The target is an SRPBCC family protein from Bacillaceae, a member of a superfamily whose fold typically wraps around a greasy cavity. The site in question combines a long helix near the chain's end, neighboring strands and the loops beside them. Much of it is oily, with phenylalanines, leucines, isoleucines and a methionine, but charged lysines, an arginine and an aspartate lie among them. The binder is a 65-residue minibinder of three helices. Every structure here, and every change in binding, comes from a computer model judging predicted interfaces; nothing has been measured.

Target sequence: MIKVNVSVNINKPHQEIFAYIANFENNPKWQGGMLEATFTSDGPLQKGSTYEQVATFLGKKIYTSFEVIQFEKDHLIKINSVESSFPITVTRIVEPKAAGTKVSAIVEGDASKFFKVAKGLLKAMVKHSVTSDYKRLKKLMGN
Starting binder, the first incumbent: DKEVEKLIKKFDKYAKDNEGDEDKLAEASDKVADKYYDLKKKELGDMTKEEFKDMIFSMVAKFRV

Predicted starting complex, target first:
Amino acid sequence: MIKVNVSVNINKPHQEIFAYIANFENNPKWQGGMLEATFTSDGPLQKGSTYEQVATFLGKKIYTSFEVIQFEKDHLIKINSVESSFPITVTRIVEPKAAGTKVSAIVEGDASKFFKVAKGLLKAMVKHSVTSDYKRLKKLMGN
Amino acid sequence: DKEVEKLIKKFDKYAKDNEGDEDKLAEASDKVADKYYDLKKKELGDMTKEEFKDMIFSMVAKFRV
Repeated sequence: MIKVNVSVNINKPHQEIFAYIANFENNPKWQGGMLEATFTSDGPLQKGSTYEQVATFLGKKIYTSFEVIQFEKDHLIKINSVESSFPITVTRIVEPKAAGTKVSAIVEGDASKFFKVAKGLLKAMVKHSVTSDYKRLKKLMGN
Repeated sequence: DKEVEKLIKKFDKYAKDNEGDEDKLAEASDKVADKYYDLKKKELGDMTKEEFKDMIFSMVAKFRV
């Protein structure tokens, strides 16, 4: 099990940030290496909504579909990968603070079948890639 | 493994010092994967360095959510 935890503080209301990061079609605007993200379900964003994305890293291009498994408007959205040999769960959280919002991400996945030997390296690479993305979000949204 | 810990610590420091620079992060990731393979190739069985790097970079892309 790999678990990566990142957070940034953004000087915007938590409702505004949640609306932006819960719209997964915005992902290419702030996540490095994210080429495309497109909702594949109809209707309003809710538990059961799905989207697919195309992400890259060092020349590797990965297509992944996700399903929303928990949705709490203006607070938390949790997604699971669909039909994956490496299941991934992502939780995005916004928390209002006295000044601005704390935005957190928890990225979890079980790669132990294939990367027991390299789990520490994978975790380090994922941590820095995700951290870079959330710092880009901060720069984009909060001055 | 002390050598692996040193390698990851060096990578962590470099990545932190160059936050937001995707080219430097990618270059450092490529280099650390090369060195990691060399340290761990006995435990990786028949996997080549190229196969190892393909797999780990694909997983990083998949985890970037």

Q: Would L25R/A61V strengthen how the binder grips the target?

A: No, the model predicts a much weaker grip, and the incumbent stays. Binder Leu25, in helix 2, rests against target His128; Arg25 only grazes His128, Ser129 and Ser132. In helix 3, Val61 keeps Ala61's contacts with target Phe57 and Ile62 but drops Thr56. Arginine's charge and length probably suit the leucine's place poorly, though the two swaps arrive together and neither can be blamed alone.

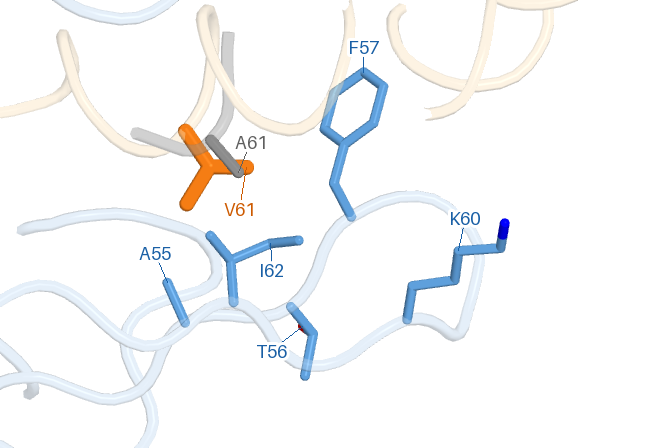
The A61V swap, with the old side chain in gray, the new one in orange and target residues Ala55, Thr56, Phe57, Lys60 and Ile62 in blue. The close-ups each come from a single predicted structure, whose polar contacts are dashed; a bond that most other predictions lack is treated as absent in the text.

Q: Statement: A33S/M55Q would impair recognition of the target. True?

A: Not true; predicted recognition stays steady, so the incumbent remains. Ser33, in helix 2, has the same faint touch on target Leu121 and Met125 that Ala33 has. In helix 3, Gln55 keeps Met55's contact with target Phe115 and adds Phe114. Glutamine is polar but still long, which may be why it can stand in for methionine here.

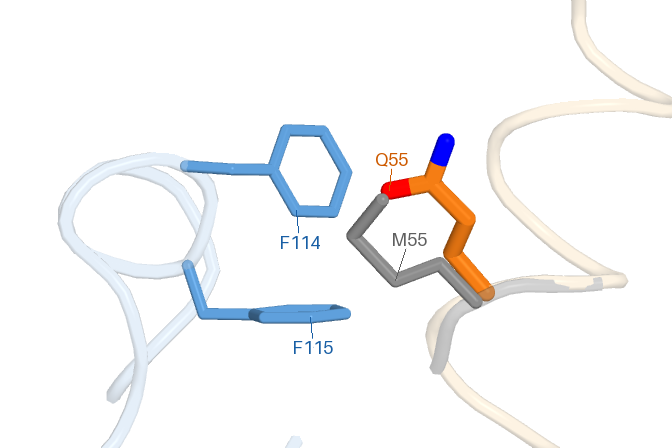
The M55Q swap beside target residues Phe114 and Phe115.

Q: Tell me plainly whether L25I/A61L helps or harms the binder's binding.

A: It harms it, and by a large margin in the prediction; the incumbent stays. Ile25 is as oily as Leu25, yet it has no steady contact with the target, so His128 loses its partner. Leu61 does the opposite: it keeps target Thr56, Phe57 and Ile62 and adds Ala55 and Lys60. More contact at 61 does not rescue the mutant. Leucine is bulkier than alanine and may crowd that spot, but the pair cannot be separated.

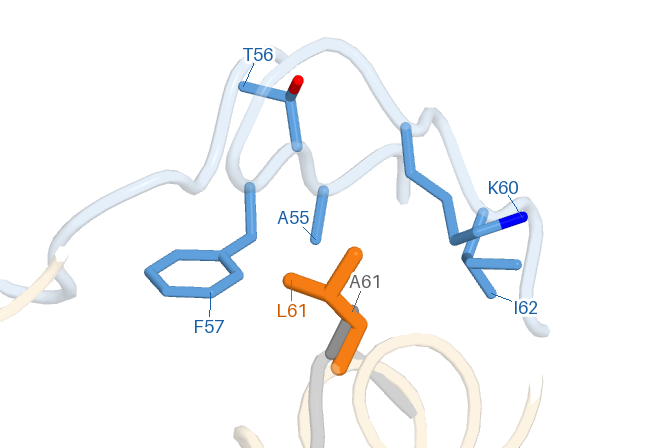
The A61L swap beside target residues Ala55, Thr56, Phe57, Lys60 and Ile62.

Q: State how the A33K/R64A substitution alters the interaction between the binder and the target.

A: The interaction is greatly diminished, by the model's reckoning, and the incumbent holds. Arg64, in the binder's tail, has a side chain that hydrogen-bonds to the backbone of target Gly32 and forms a salt bridge with Asp133. Ala64 makes neither bond and only brushes the surface. Lys33 gains a contact with target Met125. Alanine is probably too short to replace what arginine does, though Lys33 may share the blame.

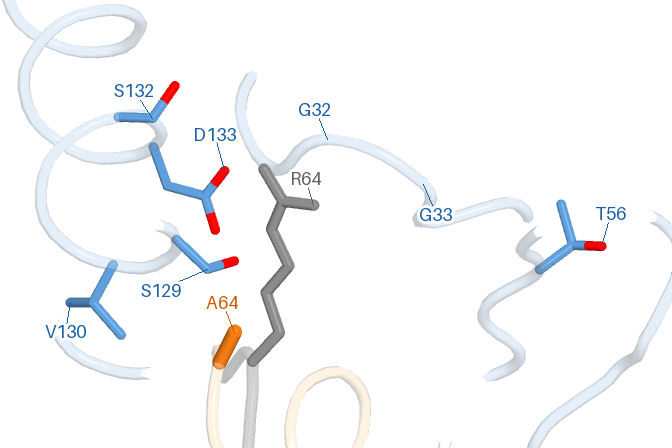
The R64A swap beside target residues Gly32, Gly33, Thr56, Ser129, Val130, Ser132 and Asp133.

Q: Would A26E/K62H be a step backward for this binder?

A: No, a step forward: predicted binding improves, and this mutant becomes the incumbent, carrying both swaps. In helix 2, Ala26 already rests on target Leu58; Glu26 keeps that contact and its side chain adds a hydrogen bond to Leu58's backbone. In helix 3, Lys62 bonds to target Ser84, while His62 bonds to Ser85 and still sits against Ile62 and Phe86. Glu26's extra polar bond is a plausible source of the gain, but His62 could contribute as well.

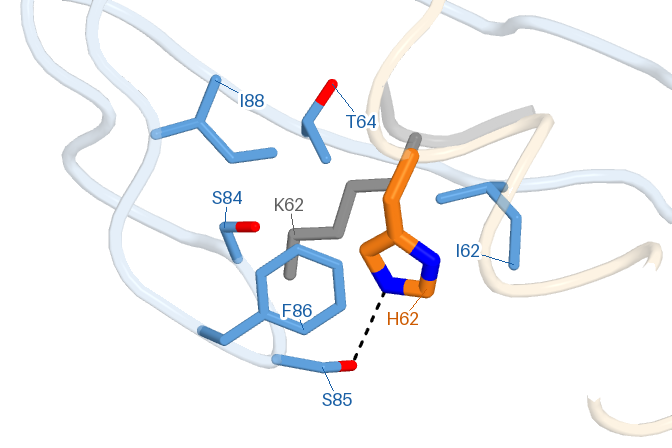
The K62H swap beside target residues Ile62, Thr64, Ser84, Ser85, Phe86 and Ile88.

Q: Assuming the E19P/D30M/M55E variant were built, would it beat the running best at binding the target?

A: Probably not; the prediction has them about even, and the incumbent stays. Glu19, in the loop after helix 1, forms a salt bridge with target Lys135; Pro19 loses it but keeps touching that lysine. Met30 leans on target Leu58 just as Asp30 does. Glu55 settles against target Phe115, where Met55 has only a slight touch on Phe114. The lost salt bridge seems either dispensable or offset by the other changes.

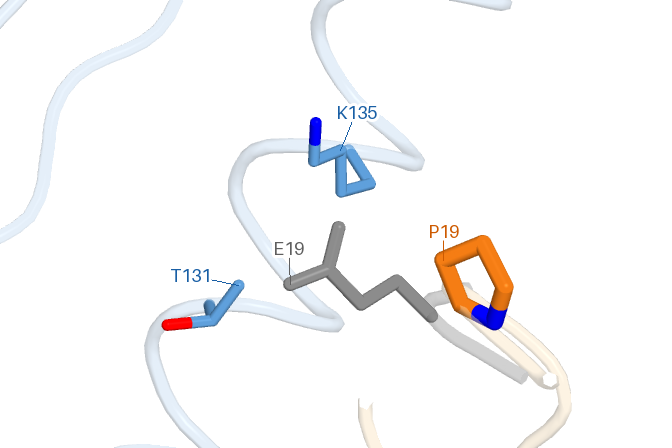
The E19P swap beside target residues Thr131 and Lys135.

Q: Would M59F/R64L strengthen how the binder grips the target?

A: No, predicted binding stays roughly where it was, and so does the incumbent. In helix 3, Phe59 keeps target Phe86, Ala111 and Leu122 but lets go of Phe115. Leu64 gives up Arg64's salt bridge with Asp133 and its bonds to the backbone of Gly32 and Ser129. It gains target Phe57 instead, while residue 64's own backbone still bonds to Gln53. Oily contact may partly make up for the lost charge pairing.

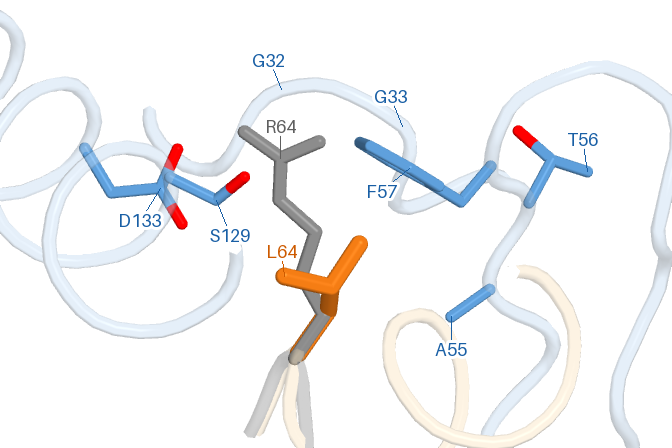
The R64L swap beside target residues Gly32, Gly33, Ala55, Thr56, Phe57, Ser129 and Asp133.

Q: Statement: S58M/V60F/R64Q would impair recognition of the target. True?

A: True, recognition is predicted to be impaired, and the incumbent stays. In helix 3, Met58 trades target Lys60 for Ile62. Phe60 keeps Val60's hold on Phe57 and Met125 and adds Leu122, Val126 and Ser129. Gln64 loses the salt bridge with Asp133 but bonds to the backbone of Gly32 and Thr56. On paper there is plenty of contact, so the contacts do not explain the loss, and three swaps together leave the culprit open.

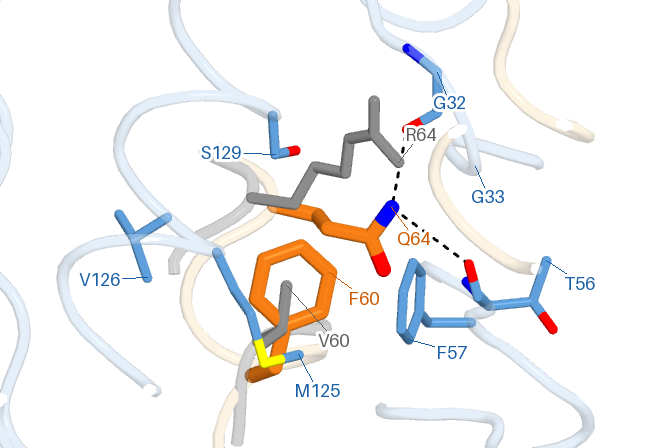
The R64Q and V60F swaps beside target residues Gly32, Gly33, Thr56, Phe57, Met125, Val126 and Ser129.

Q: Tell me plainly whether M55L/F57L/V60D helps or harms the binder's binding.

A: It harms it, the model predicts, and the incumbent stays. All three positions are in helix 3. Leu55 gains firm contact with target Phe114 and Phe115. Leu57 keeps target Leu58 and Met125 but loses Phe57 and Lys60, which the binder's own Phe57 reaches. Asp60 loses target Phe57 too, though it bonds to Ser129 and to Val126's backbone. A charged aspartate is probably a poor guest among such oily neighbors, but the swaps are not tested apart.

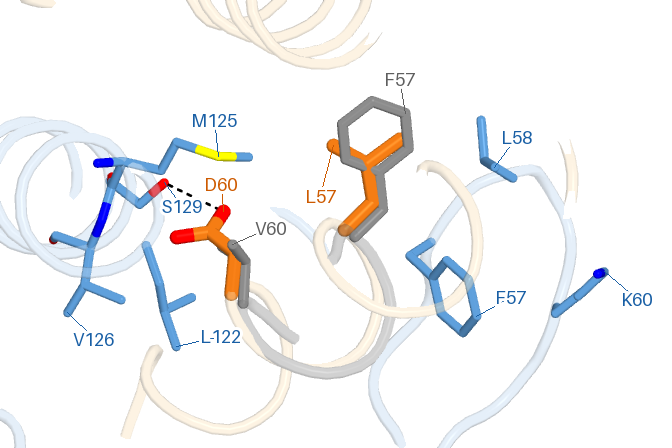
The V60D and F57L swaps beside target residues Phe57, Leu58, Lys60, Leu122, Met125, Val126 and Ser129.

Q: State how the Y36F/L44I substitution alters the interaction between the binder and the target.

A: The interaction is diminished in the prediction, and the incumbent stays. Both residues are in helix 2. Tyr36's side chain hydrogen-bonds to the backbone of target Val117; Phe36 keeps the oily contacts, with Val117, Ala118 and Leu121, but has no hydroxyl to make that bond. Ile44 moves from Val117 to Phe115. The missing bond is a likely cost, with Ile44's share unknown.

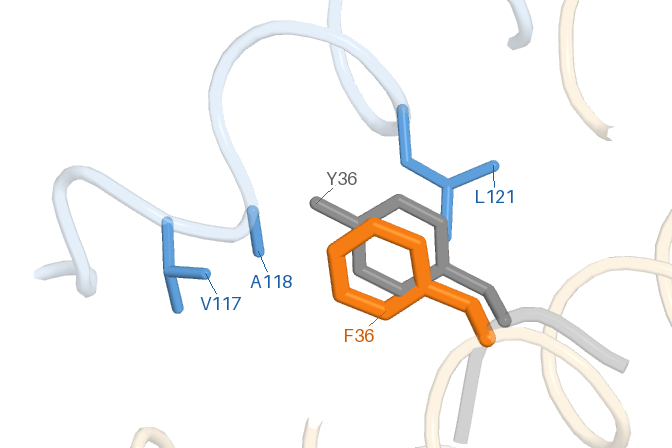
The Y36F swap beside target residues Val117, Ala118 and Leu121.

Q: Would F11A/E26W/R64E be a step backward for this binder?

A: Yes, predicted binding worsens a great deal, and the incumbent stays. In helix 1, Phe11 lies against target Ala124, Met125 and His128; Ala11 just grazes His128. Trp26 spreads over target Thr56, Phe57 and Leu58 but loses Glu26's bond to Leu58's backbone. Glu64 finds new bonds, to Ser129 and the backbone of Gly33, yet puts a negative charge near target Asp133. That repulsion may hurt, but the swaps cannot be ranked.

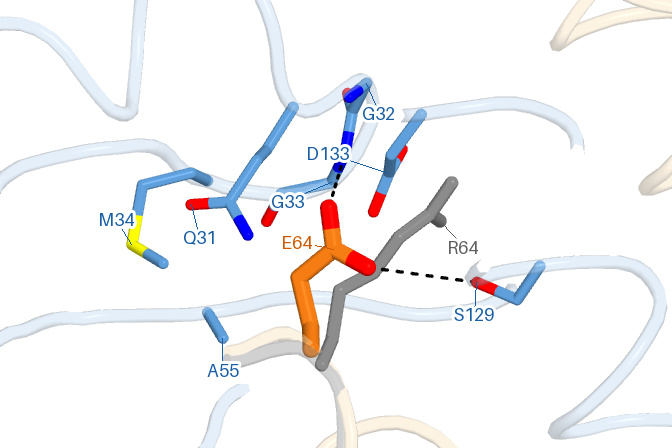
The R64E swap beside target residues Gln31, Gly32, Gly33, Met34, Ala55, Ser129 and Asp133.

Q: Assuming the D12S/K16S/E19A variant were built, would it beat the running best at binding the target?

A: Most likely, yes: it is predicted to bind better and becomes the incumbent, with all three swaps carried forward. In helix 1, Ser12 keeps Asp12's hydrogen bond to target His128 and also rests against it. Ser16 touches His128 as faintly as Lys16 does. Ala19 loses the salt bridge with target Lys135 but stays in contact with it. These are small changes, and they do not clearly account for the gain.

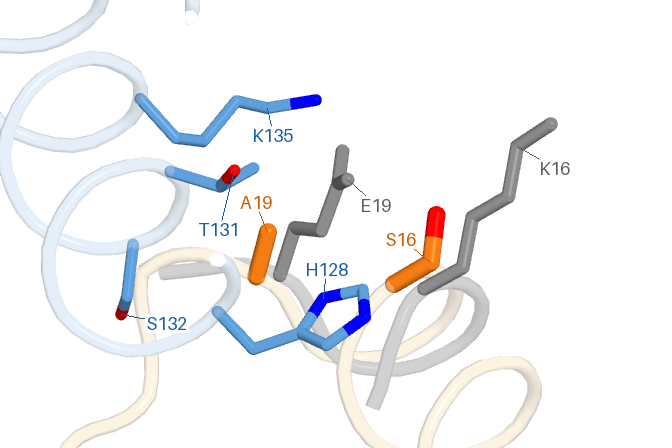
The E19A and K16S swaps beside target residues His128, Thr131, Ser132 and Lys135.

Q: Would L25A/F57Q/R64I strengthen how the binder grips the target?

A: No, it is predicted to weaken the grip severely, and the incumbent stays. Ala25 holds on to target His128 but loses Phe57 and Ser129, which Leu25 now also reaches. Gln57 keeps target Phe57 and Leu58 but drops Met125. Ile64 loses the salt bridge with Asp133 and the bond to Gly32's backbone, gaining Gly33, Met34, Ala55 and Phe57. Alanine's small size probably costs contact at 25, though all three swaps are suspects.

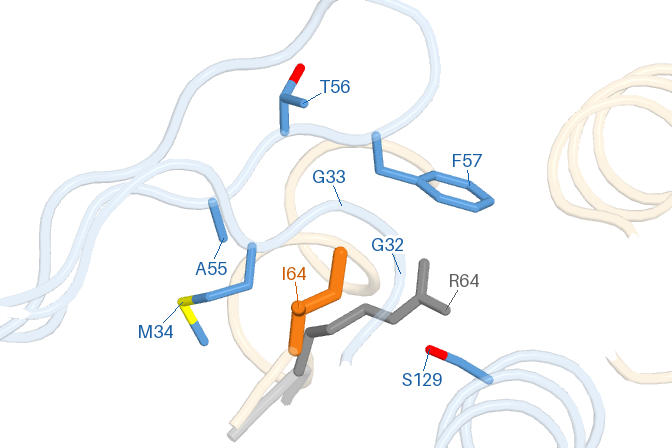
The R64I swap beside target residues Gly32, Gly33, Met34, Ala55, Thr56, Phe57 and Ser129.

Q: Statement: E22S/V32D/A61R would impair recognition of the target. True?

A: True, recognition is predicted to be badly impaired, and the incumbent stays. In helix 2, Ser22 loses Glu22's contact with target Gly32, though it also removes a negative charge near Asp133. Asp32 loses Val32's contact with Leu121. In helix 3, Arg61 gains Phe57 and Lys60 and bonds to the backbone of both. A charge in place of an oily valine is a likely cost, but its share is not isolated.

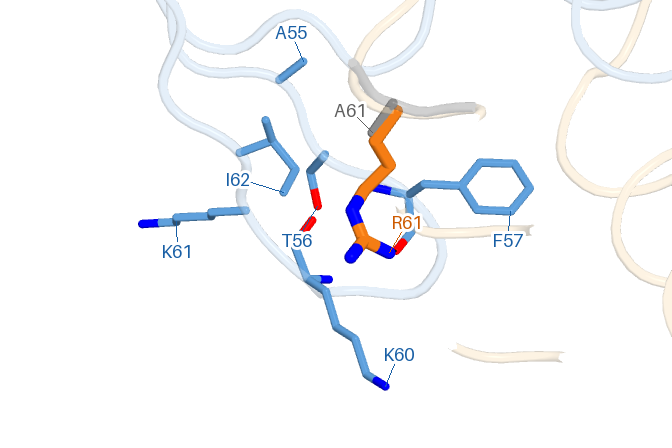
The A61R swap beside target residues Ala55, Thr56, Phe57, Lys60, Lys61 and Ile62.

Q: Tell me plainly whether E26V/H62K helps or harms the binder's binding.

A: It harms it, according to the prediction, and the incumbent stays. Val26 still rests on target Leu58, but its side chain cannot form Glu26's hydrogen bond to the backbone there. Lys62, the starting residue restored, trades target Ser85 for Ile88 while keeping Ile62 and Phe86. The lost bond at 26 is a reasonable explanation, with Lys62 possibly adding to it.

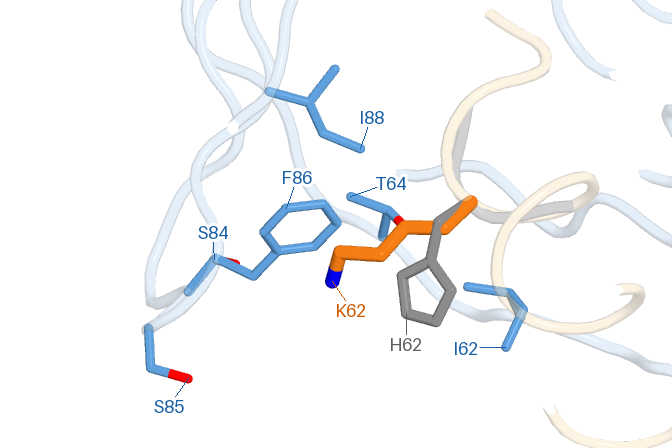
The H62K swap beside target residues Ile62, Thr64, Ser84, Ser85, Phe86 and Ile88.

Q: State how the E22D/D54N/S58T substitution alters the interaction between the binder and the target.

A: It leaves the interaction about unaltered in the prediction, and the incumbent stays. Asp22 repeats Glu22's contact with target Gly32 and its awkward closeness to Asp133. In helix 3, Asn54 replaces the salt bridge with target Lys60 by a hydrogen bond to the same residue. Thr58 moves from Lys60 to Ile62. These are mild swaps in size and polarity, which fits the even result.

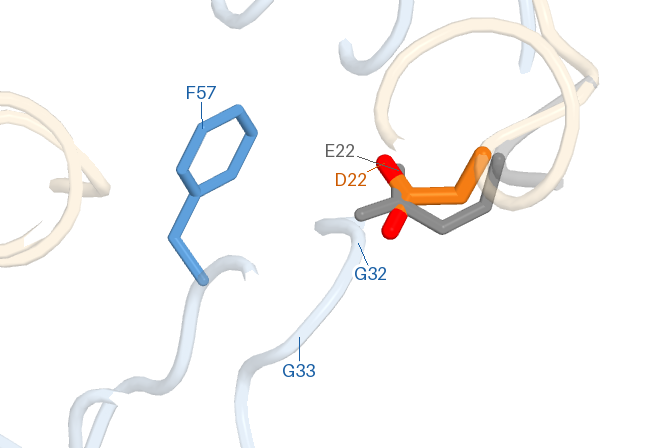
The E22D swap beside target residues Gly32, Gly33 and Phe57.

The overall best is therefore the D12S/K16S/E19A mutant, which also carries A26E/K62H. It is predicted to bind better than the starting design, and the model is confident in its interface.

Final binder: DKEVEKLIKKFSKYASDNAGDEDKLEEASDKVADKYYDLKKKELGDMTKEEFKDMIFSMVAHFRV

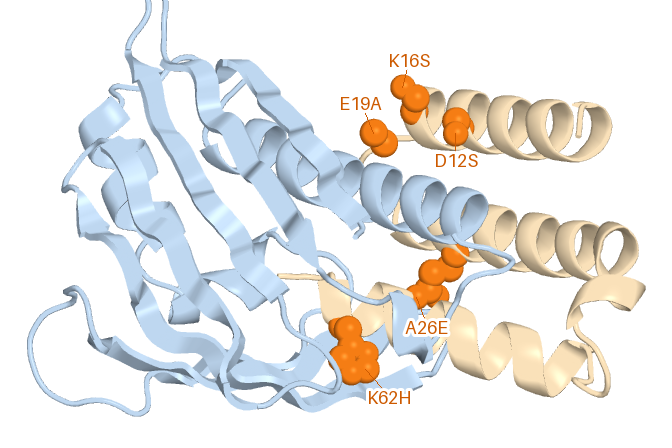
The whole final complex, with the target in pale blue, the binder in pale orange and the side chains that differ from the start as orange spheres.

What does this target want from a binder? The predictions favor an oily core: Phe11, Leu25, Val32, Phe57 and Val60, set against the target's His128, Met125, Leu121 and Phe57. Every mutant that changes Leu25 falls far short, even with isoleucine, and so does every mutant that enlarges Ala61, so a small residue looks safest there. All of these come with partner swaps, so the lessons are probable, not proven.

Around that core, the predictions favor side chains that can bond to the target's backbone: Tyr36 at Val117 and Glu26 at Leu58. His62, beside Ser85, belongs to the better designs but is never tested alone. Arg64 suits Gly32 and Asp133; alanine, glutamine, glutamate and isoleucine all appear in weaker mutants, while leucine comes out even in its one trial. Positions 19, 22, 54 and 55 look more forgiving, and serine at 12 and 16 is part of a gain. What to avoid, as far as these predictions go, is charge placed against the oily patches, negative charge at 64 near Asp133, and the assumption that more contacts mean tighter binding.